The target was the transcription antitermination protein NusB from Planctomycetota.

Target sequence: MKSIYRARRLTLQAMFCLDAQGNRVWNLIEEFISDSGESPEVISAARKFTREAFDNRAECDAILTRHAKHWDLNRLAMVDRNILRLAVQELRAGETPFKVIVTEAIKLAKEFSSAEAPRFINGILDAVAKEIRGETSKDDADNEIIDDLADTEDEIITDEED

Starting nanobody, numbered sequentially along the chain: QVQLQESGGGLVQAGGSLRLSCAASGTISRVLLSGWYRQAPGKQREWVAGIFDDGRTLYADFVKGRFTISRDNAKNTVFLQMNSLKPEDTAVYYCNRLELGLPPGDQPWGKGTQVTVSS

Predicted complex (target, then binder):
């Protein structure tokens, strides 16, 4: 399991708890991340991801809602909406390539969510990425192809420190 | 549909102990986080403790060192061991099991069990 996945997995657990309990448990979530037994790099990344995604969840939700033609964010499974919040915040931050963000979100959905969730999440994140970058979706089939390739690559060997 | 049933409440003197249970029945789906909450009369419900699917636990500061959350996955039951009880621990205690596949508004809650700690 790659350390980049482990950081996001830990972040999803933290965000799920924050979603359920609110900011009152923030100090406990920081302790939860610190005491995870993960490497310092994973812990540092999970803290940053969790802080940014939670603090910016209203803006992430606004973006997601603009793309909600046939669904409602408040009617999504809690796990799916937190995967989407994390991924949308990562897209907004602009520090991680789109392909990596989508690949890791799909891995989270495969581990924690329904069989239908990976396709649903991929479709949303493709549309959101285009909005955030200001791109039009004219003739840009590479984004859809990239997702298919990412799934194939992720089934093979993942580099994991240790 | 999941149903939650709390038990183990009662009257106890300060310094005493109680063990609460939360049994789940019906259609059981994957749970990421289970928790205990309490509500005293005239106060808002407050979170007490939680346990993740990987067994990691979290506690509110006002119960750290006195309460222990645990679970038995084979019996779909979550427990709260309450030691060194104080009169301010008097409340109705509720359990909640947060299912991965449900929206927030559909998450199941128990009916509660009364804990009364006399001075």
């Amino acid at each position: 399991m790659k350390s980049i996945y482990r950081a996001r997995r830990l972040t999803l657990q933290a965000m799920f708890c924050l979603d359920a309990q609110g900011n009152r448990v923030w100090n406990l979530i920081e302790e939860f991340i610190s005491d995870s037994g993960e490497s310092p790099e994973v812990i540092s990344a999970a803290r940053k991801f969790t802080r940014e995604a939670f603090d910016n969840r209203a803006e992430c939700d606004a973006i997601l809602t603009r793309h909600a033609k046939h669904w409602d964010l408040n009617r999504l499974a809690m796990v799916d909406r937190n995967i989407l919040r994390l991924a949308v915040q990562e897209l907004r931050a602009g520090e991680t390539p789109f392909k990596v963000i989508v690949t890791e979100a799909i891995k989270l959905a495969k581990e924690f969510s329904s069989a239908e969730a990976p396709r649903f999440i991929n479709g949303i994140l493709d549309a959101v990425a285009k909005e955030i970058r200001g791109e039009t979706s004219k003739d840009d089939a590479d984004n859809e192809i990239i997702d298919d390739l990412a799934d194939t690559e992720d089934e093979i060997i993942t580099d994991e420190e240790d | 549909q999941v149903q939650l049933q709390e038990s183990g409440g009662g009257l106890v003197q300060a310094g005493g102990s109680l063990r609460l249970s939360c049994a789940a029945s019906g259609t059981i789906s994957r749970v990421l986080l289970s928790g205990w909450y309490r509500q005293a009369p005239g106060k808002q419900r407050e979170w007490v403790a939680g346990i993740f699917d990987d067994g990691r636990t979290l506690y509110a500061d006002f119960v750290k060192g006195r309460f222990t959350i645990s679970r038995d996955n084979a019996k779909n039951t979550v427990f709260l061991q309450m030691n060194s009880l104080k009169p301010e621990d008097t409340a109705v205690y509720y359990c909640n099991r947060l299912e991965l596949g449900l929206p927030p508004g559909d998450q199941p809650w128990g009916k509660g069990t009364q804990v009364t700690v006399s001075s």

All structures and effects on binding described here were computed, and none has been tested by experiment.

Following the Asp53Val edit in CDR2, predicted affinity decreased relative to the starting design. The aspartate had only grazed target Gln13 and Phe112, and valine made no consistent contact. A hydrophobic side chain thus found nothing to pack against, although so small a change in contacts did not fully explain the loss.

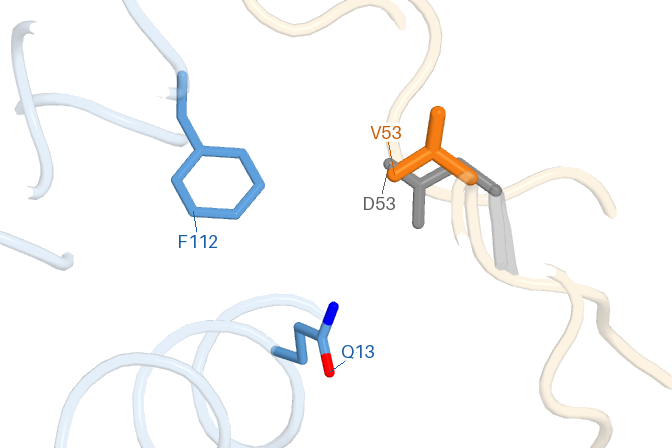
Asp53Val beside target Gln13 and Phe112, with the old side chain in gray, the new one in orange and target residues in blue. The close-ups each come from a single predicted structure, whose polar contacts are dashed; the discussion ignores those that don't recur across predictions.

Asp54His, also in CDR2, was predicted to be roughly neutral for binding and was not adopted. Both side chains formed a hydrogen bond to target Gln13, suggesting that a polar partner sufficed here and the negative charge was dispensable.

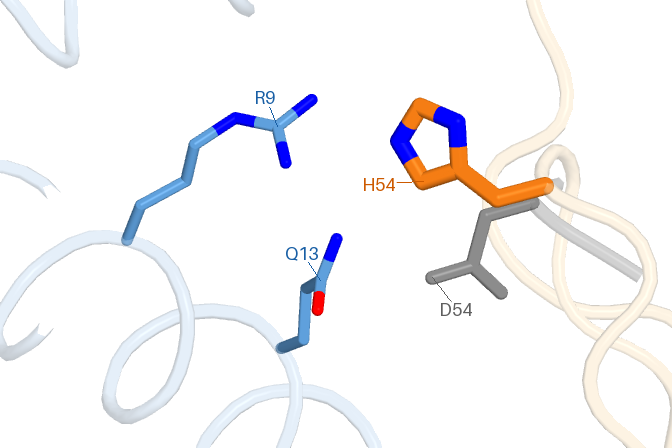
Asp54His with target Arg9 and Gln13.

The models suggested that Leu102Trp, in CDR3, weakened binding. The leucine backbone had been hydrogen-bonded to the backbone of target Met78, whereas tryptophan merely brushed Leu76, Ala77 and Met78. Binder Gln107 also lost its packing against Met78. Because the lost bond joined two main chains, the new side chain probably acted by changing how the loop lay.

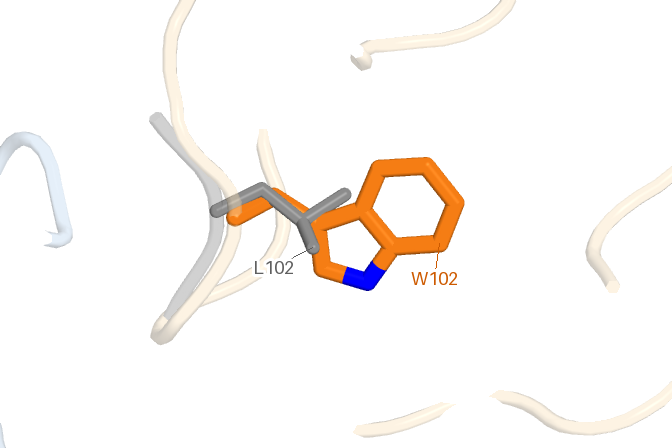
Close-up of Leu102Trp, with no target residue near enough to be drawn.

Arg56Val, in CDR2, made predicted binding much weaker. Arginine had donated a hydrogen bond to the backbone of target Phe32 and packed against Phe32 and Ser36. The short, nonpolar valine could form no such bond and retained only the packing against Phe32.

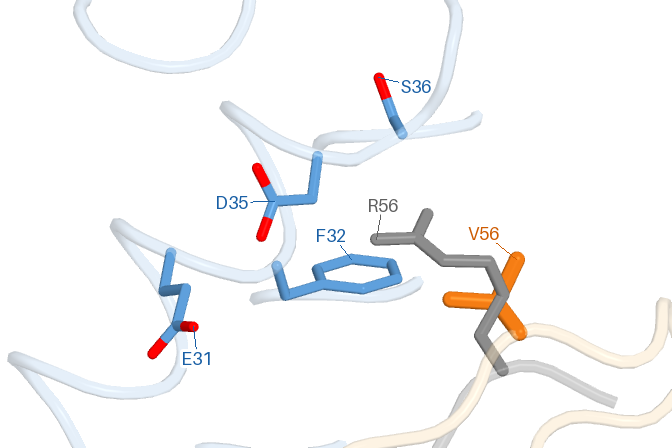
Arg56Val with target Glu31, Phe32, Asp35 and Ser36.

Bearing Arg56Gln instead, the binder was predicted to bind less strongly than the working design, which was still the starting sequence. Glutamine likewise kept only the packing against target Phe32, and framework Trp47 lost contact with target Gln21. Although an amide can donate hydrogen bonds, this one apparently lacked the reach or geometry to replace arginine.

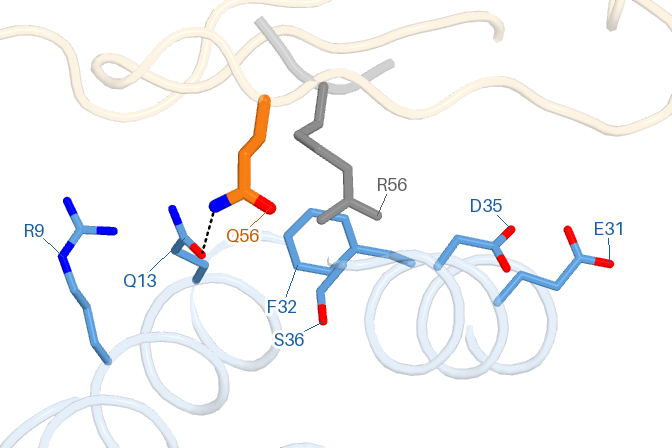
Arg56Gln with nearby target residues, including Glu31, Phe32, Asp35 and Ser36.

Computed affinity fell sharply with Leu102Glu. As with tryptophan, the backbone hydrogen bond to target Met78 disappeared, leaving only glancing contact with Ala77 and Met78. Binder Pro104 and Gln107 also came away from target Arg81 and Met78, respectively. Two very different replacements had now broken the same bond, which implied that leucine helped position this stretch of CDR3.

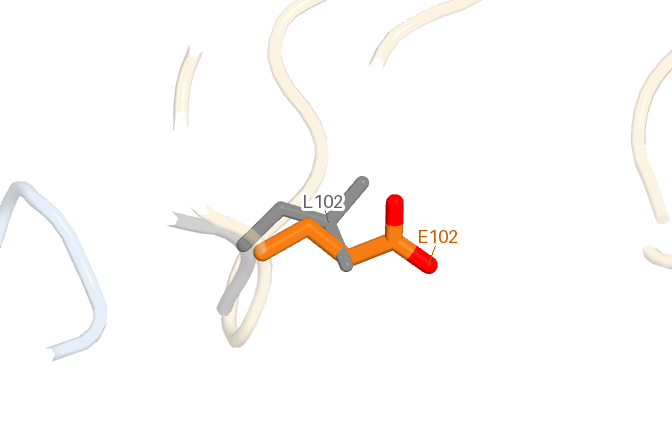
Close-up of Leu102Glu, with no target residue within drawing range.

Asp106Gly, in CDR3, was favorable for predicted binding, and this mutant became the working design. Aspartate had made no consistent contact, and glycine only skimmed target Met78, but the interface changed elsewhere. Binder Leu32, Tyr37 and Leu58 gained packing against target Gln13, Arg24 and Glu31, respectively. Binder Leu33 left target Phe16, while target Gln21 lost its hydrogen bond with Tyr37 and its packing with Trp47. The flexibility of glycine may have allowed the nanobody to settle differently.

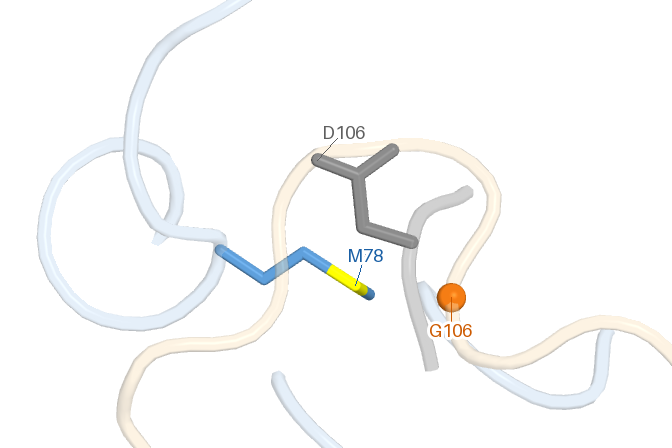
Asp106Gly with target Met78, the old binder superposed on the new pose.

Gly106Arg was expected to weaken binding relative to this new working design. Arginine lost the light touch on target Met78, and the changes elsewhere that had accompanied glycine were reversed. Since oppositely charged residues gave the same contact pattern, the advantage of glycine probably lay in its small size or backbone freedom rather than in removal of a negative charge.

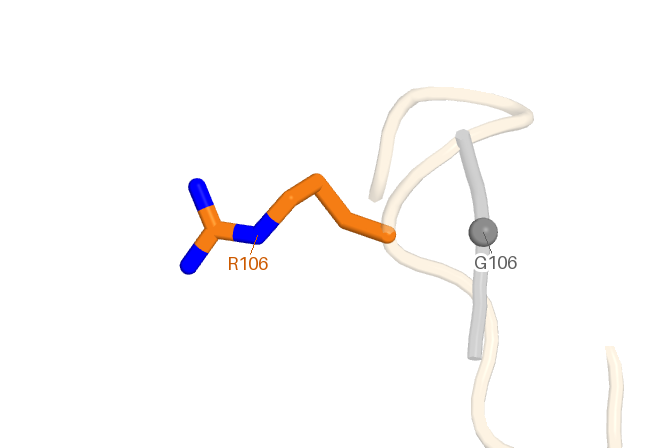
Gly106Arg, with the old binder superposed on the new pose and no target residue close enough to show.

Leu100Tyr, in CDR3, made modeled binding stronger and was carried forward alongside Gly106. Leucine had packed against target Val79 and Phe112. Tyrosine preserved both contacts, added packing against Phe16 and formed a hydrogen bond to Gln13. Its ring appeared to suit this largely aromatic patch while placing a hydroxyl near a polar partner. Elsewhere, binder Gln107 gained contact with target Met78, and binder Phe52 lost contact with target Cys17.

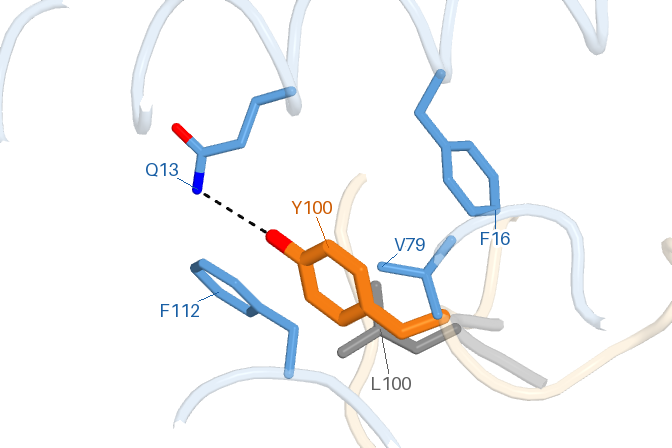
Leu100Tyr with target Gln13, Phe16, Val79 and Phe112.

With Arg56Met, the binder was predicted to bind far less strongly. In the working design, arginine was hydrogen-bonded to the backbones of both target Phe32 and Asp35. Methionine packed against Phe32, Asp35 and Ser36 but made neither bond, and binder Tyr100 lost its packing against target Phe16. Taken with the valine and glutamine mutants, this suggested that the guanidinium group of arginine mattered more than length or packing alone.

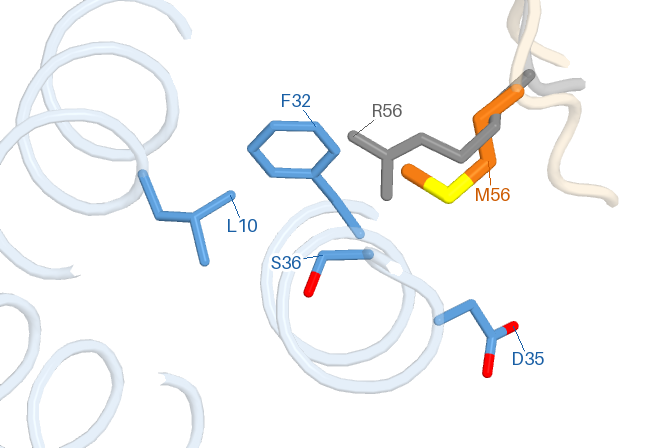
Arg56Met with target Leu10, Phe32, Asp35 and Ser36.

Predicted affinity decreased following Pro104His in CDR3. Proline had rested against target Asn74, Met78 and Arg81, whereas histidine kept only marginal contact with Met78. Among other losses, the hydrogen bond from binder Asn96 to target Gln21 disappeared. The compact proline ring probably provided both a close fit and a restraint on the loop.

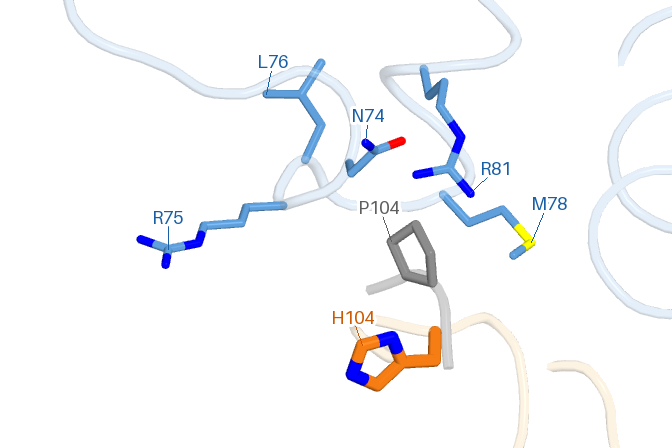
Pro104His with target Asn74, Arg75, Leu76, Met78 and Arg81.

Ile28Val, in CDR1, was computed to be favorable for binding and joined Tyr100 and Gly106 in the working design. Neither isoleucine nor valine made consistent contact with the target, and no other contact changes were noted, so the interface offered no explanation for the gain.

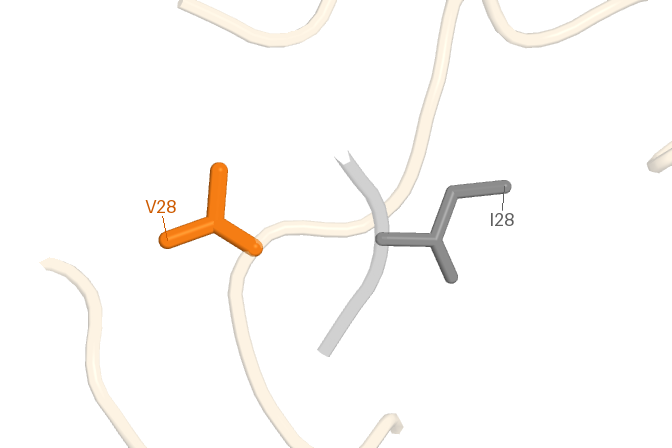
Close-up of Ile28Val, with no target residue near enough to appear.

The models indicated that the reversion Tyr100Leu weakened binding. Leucine here retained packing against target Phe16, Val79 and Phe112 and the backbone hydrogen bond with Val79, but could not form the hydrogen bond to Gln13. In CDR1, binder Arg30 also exchanged its salt bridge with target Glu111 for a hydrogen bond to that residue's backbone. The comparison suggested that tyrosine contributed more than hydrophobic contact.

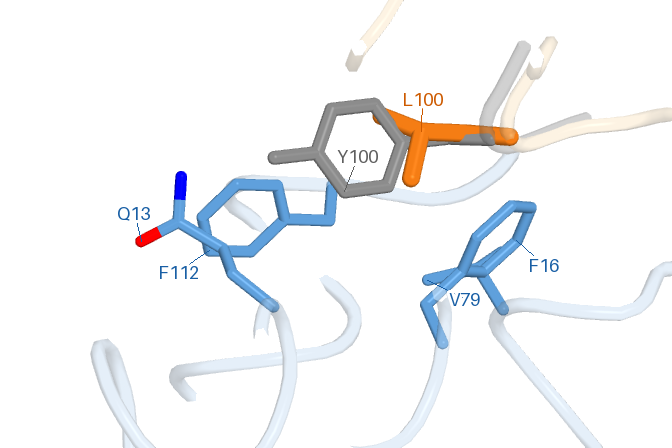
Tyr100Leu with target Gln13, Phe16, Val79 and Phe112.

Phe52Tyr, in CDR2, made computed binding much weaker. Phenylalanine had packed against target Leu28 and Phe32. Tyrosine gained a hydrogen bond to the Phe32 backbone but lost Leu28, and the pose shifted. Framework Tyr37 came away from target Arg24 and Val25, and Trp47 from Val25. Accommodating the hydroxyl apparently cost more in packing than the new bond returned.

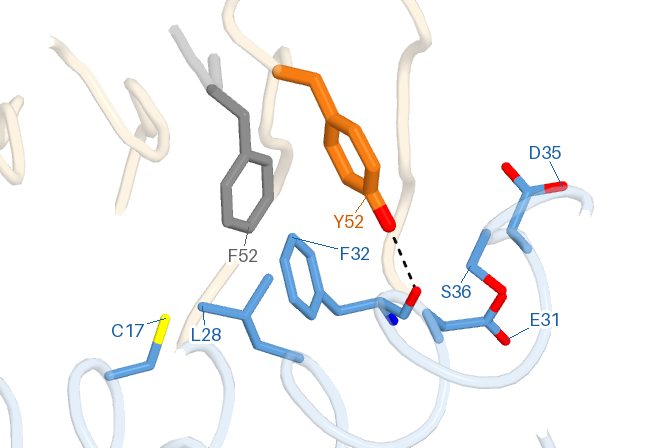
Phe52Tyr with nearby target residues, including Cys17, Leu28, Phe32 and Asp35.

Carrying Leu98Gly in CDR3, the binder was expected to bind far less strongly. Leucine had covered target Phe16, Cys17 and Ala20, and glycine made no consistent contact. The pose shifted, bringing binder Leu32 and Leu33 into new contacts but separating Tyr37 from target Arg24 and Val25, and Phe52 from target Leu28. Leu98 therefore seemed to be a hydrophobic anchor.

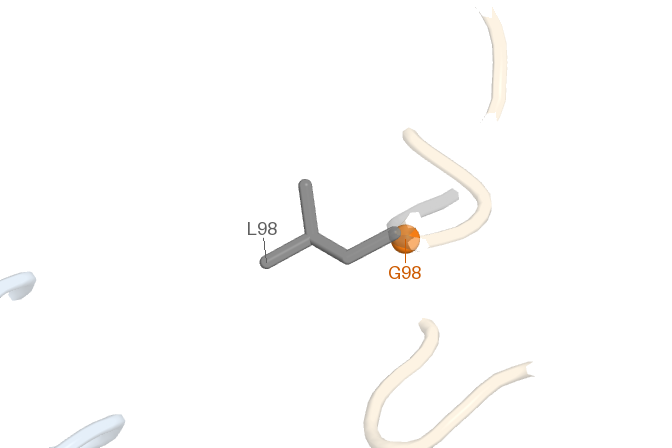
Leu98Gly, with the old binder superposed on the new pose and no target residue within drawing range.

Modeled affinity dropped steeply following Tyr100His. Histidine only grazed target Ala77, Val79 and Phe112, losing the hydrogen bonds to Gln13 and the Val79 backbone as well as the packing against Phe16. The salt bridge between binder Arg30 and target Glu111 was also lost. Aromaticity alone was evidently insufficient, perhaps because imidazole was too small and polar for this patch.

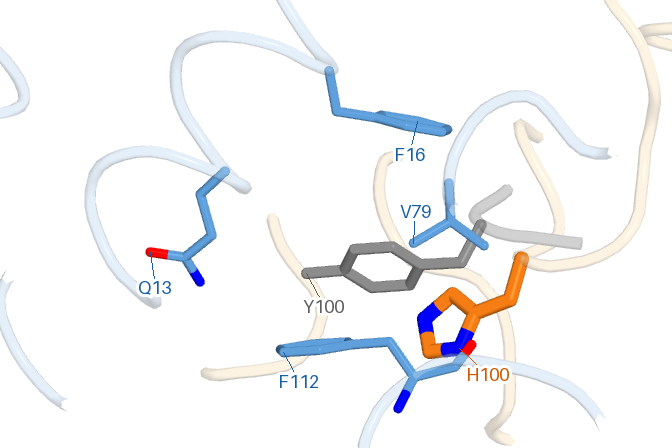
Tyr100His with target Gln13, Phe16, Val79 and Phe112.

Tyr100Gln was unfavorable for predicted binding. Glutamine left target Gln13, Phe16 and Val79, instead packing against Phe112 and Ser113 and forming hydrogen bonds to their backbones. The pose shifted, and binder Arg30 lost its salt bridge with target Glu111. The flexible amide found new partners, but these apparently did not compensate for the contacts of tyrosine.

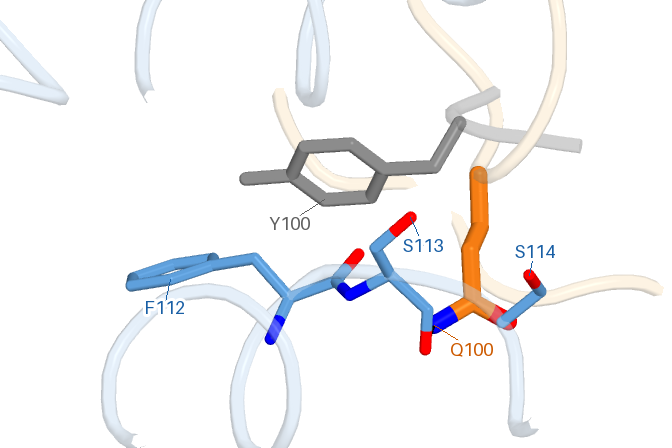
Tyr100Gln with target Phe112, Ser113 and Ser114, the old binder superposed on the new pose.

Tyr100Ile was predicted to weaken binding greatly. Isoleucine packed against target Val79, Phe112 and Ser113 but lost Phe16 and the hydrogen bonds to Gln13 and the Val79 backbone. Binder Asn96 also lost its bond to target Gln21. Because leucine had preserved the backbone pairing at a smaller predicted cost, branching close to the main chain may have been an additional handicap.

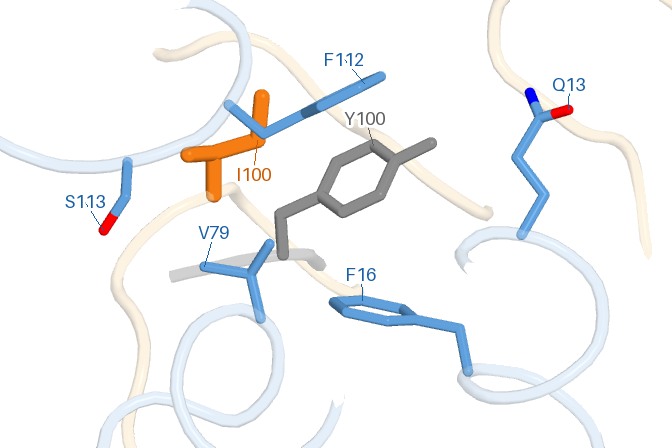
Tyr100Ile with target Gln13, Phe16, Val79, Phe112 and Ser113.

The best design overall combined Ile28Val, Leu100Tyr and Asp106Gly. It had a confidently modeled interface and was predicted to bind far more strongly than the starting nanobody.

Final sequence: QVQLQESGGGLVQAGGSLRLSCAASGTVSRVLLSGWYRQAPGKQREWVAGIFDDGRTLYADFVKGRFTISRDNAKNTVFLQMNSLKPEDTAVYYCNRLEYGLPPGGQPWGKGTQVTVSS

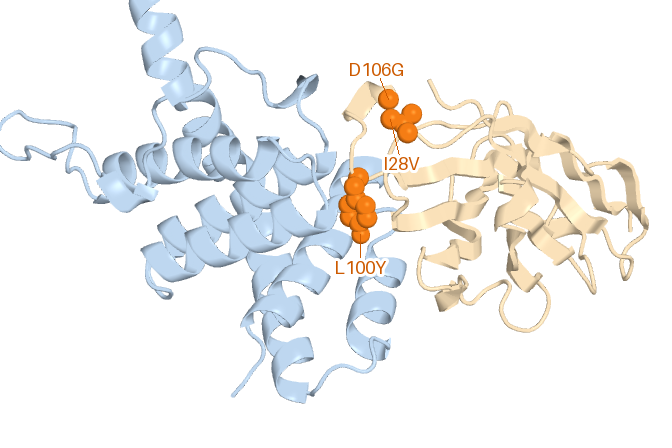
The final complex, with the target in pale blue, the binder in pale orange and side chains differing from the start as orange spheres.

Overall, the predictions favored nonpolar packing against the target's helices, supported by well-placed hydrogen bonds. In CDR3, this meant leucine at position 98 against target Phe16, Cys17 and Ala20, and tyrosine at 100 to span target Phe16, Val79 and Phe112 while bonding to Gln13. Leu102 and Pro104 were preferred along the segment around target Met78, with glycine at 106. In CDR2, the models favored phenylalanine at 52 against target Leu28 and Phe32, and arginine at 56 to bond to the backbones of target Phe32 and Asp35. Position 54 accepted aspartate or histidine, and valine was preferred at binder position 28 for no evident reason. Framework Tyr37 and Trp47 against target Val25, and salt bridges from binder Arg30 and Lys64 to target Glu111 and Glu31, respectively, also contributed contacts but were not probed by edits.

The predictions disfavored stripping the side chain from position 98, adding a hydroxyl at 52, placing valine at 53 or a charged residue at 106, and every tested replacement of Arg56, Tyr100, Leu102 or Pro104. New hydrogen bonds were not favored when they came at the expense of established packing and the pose.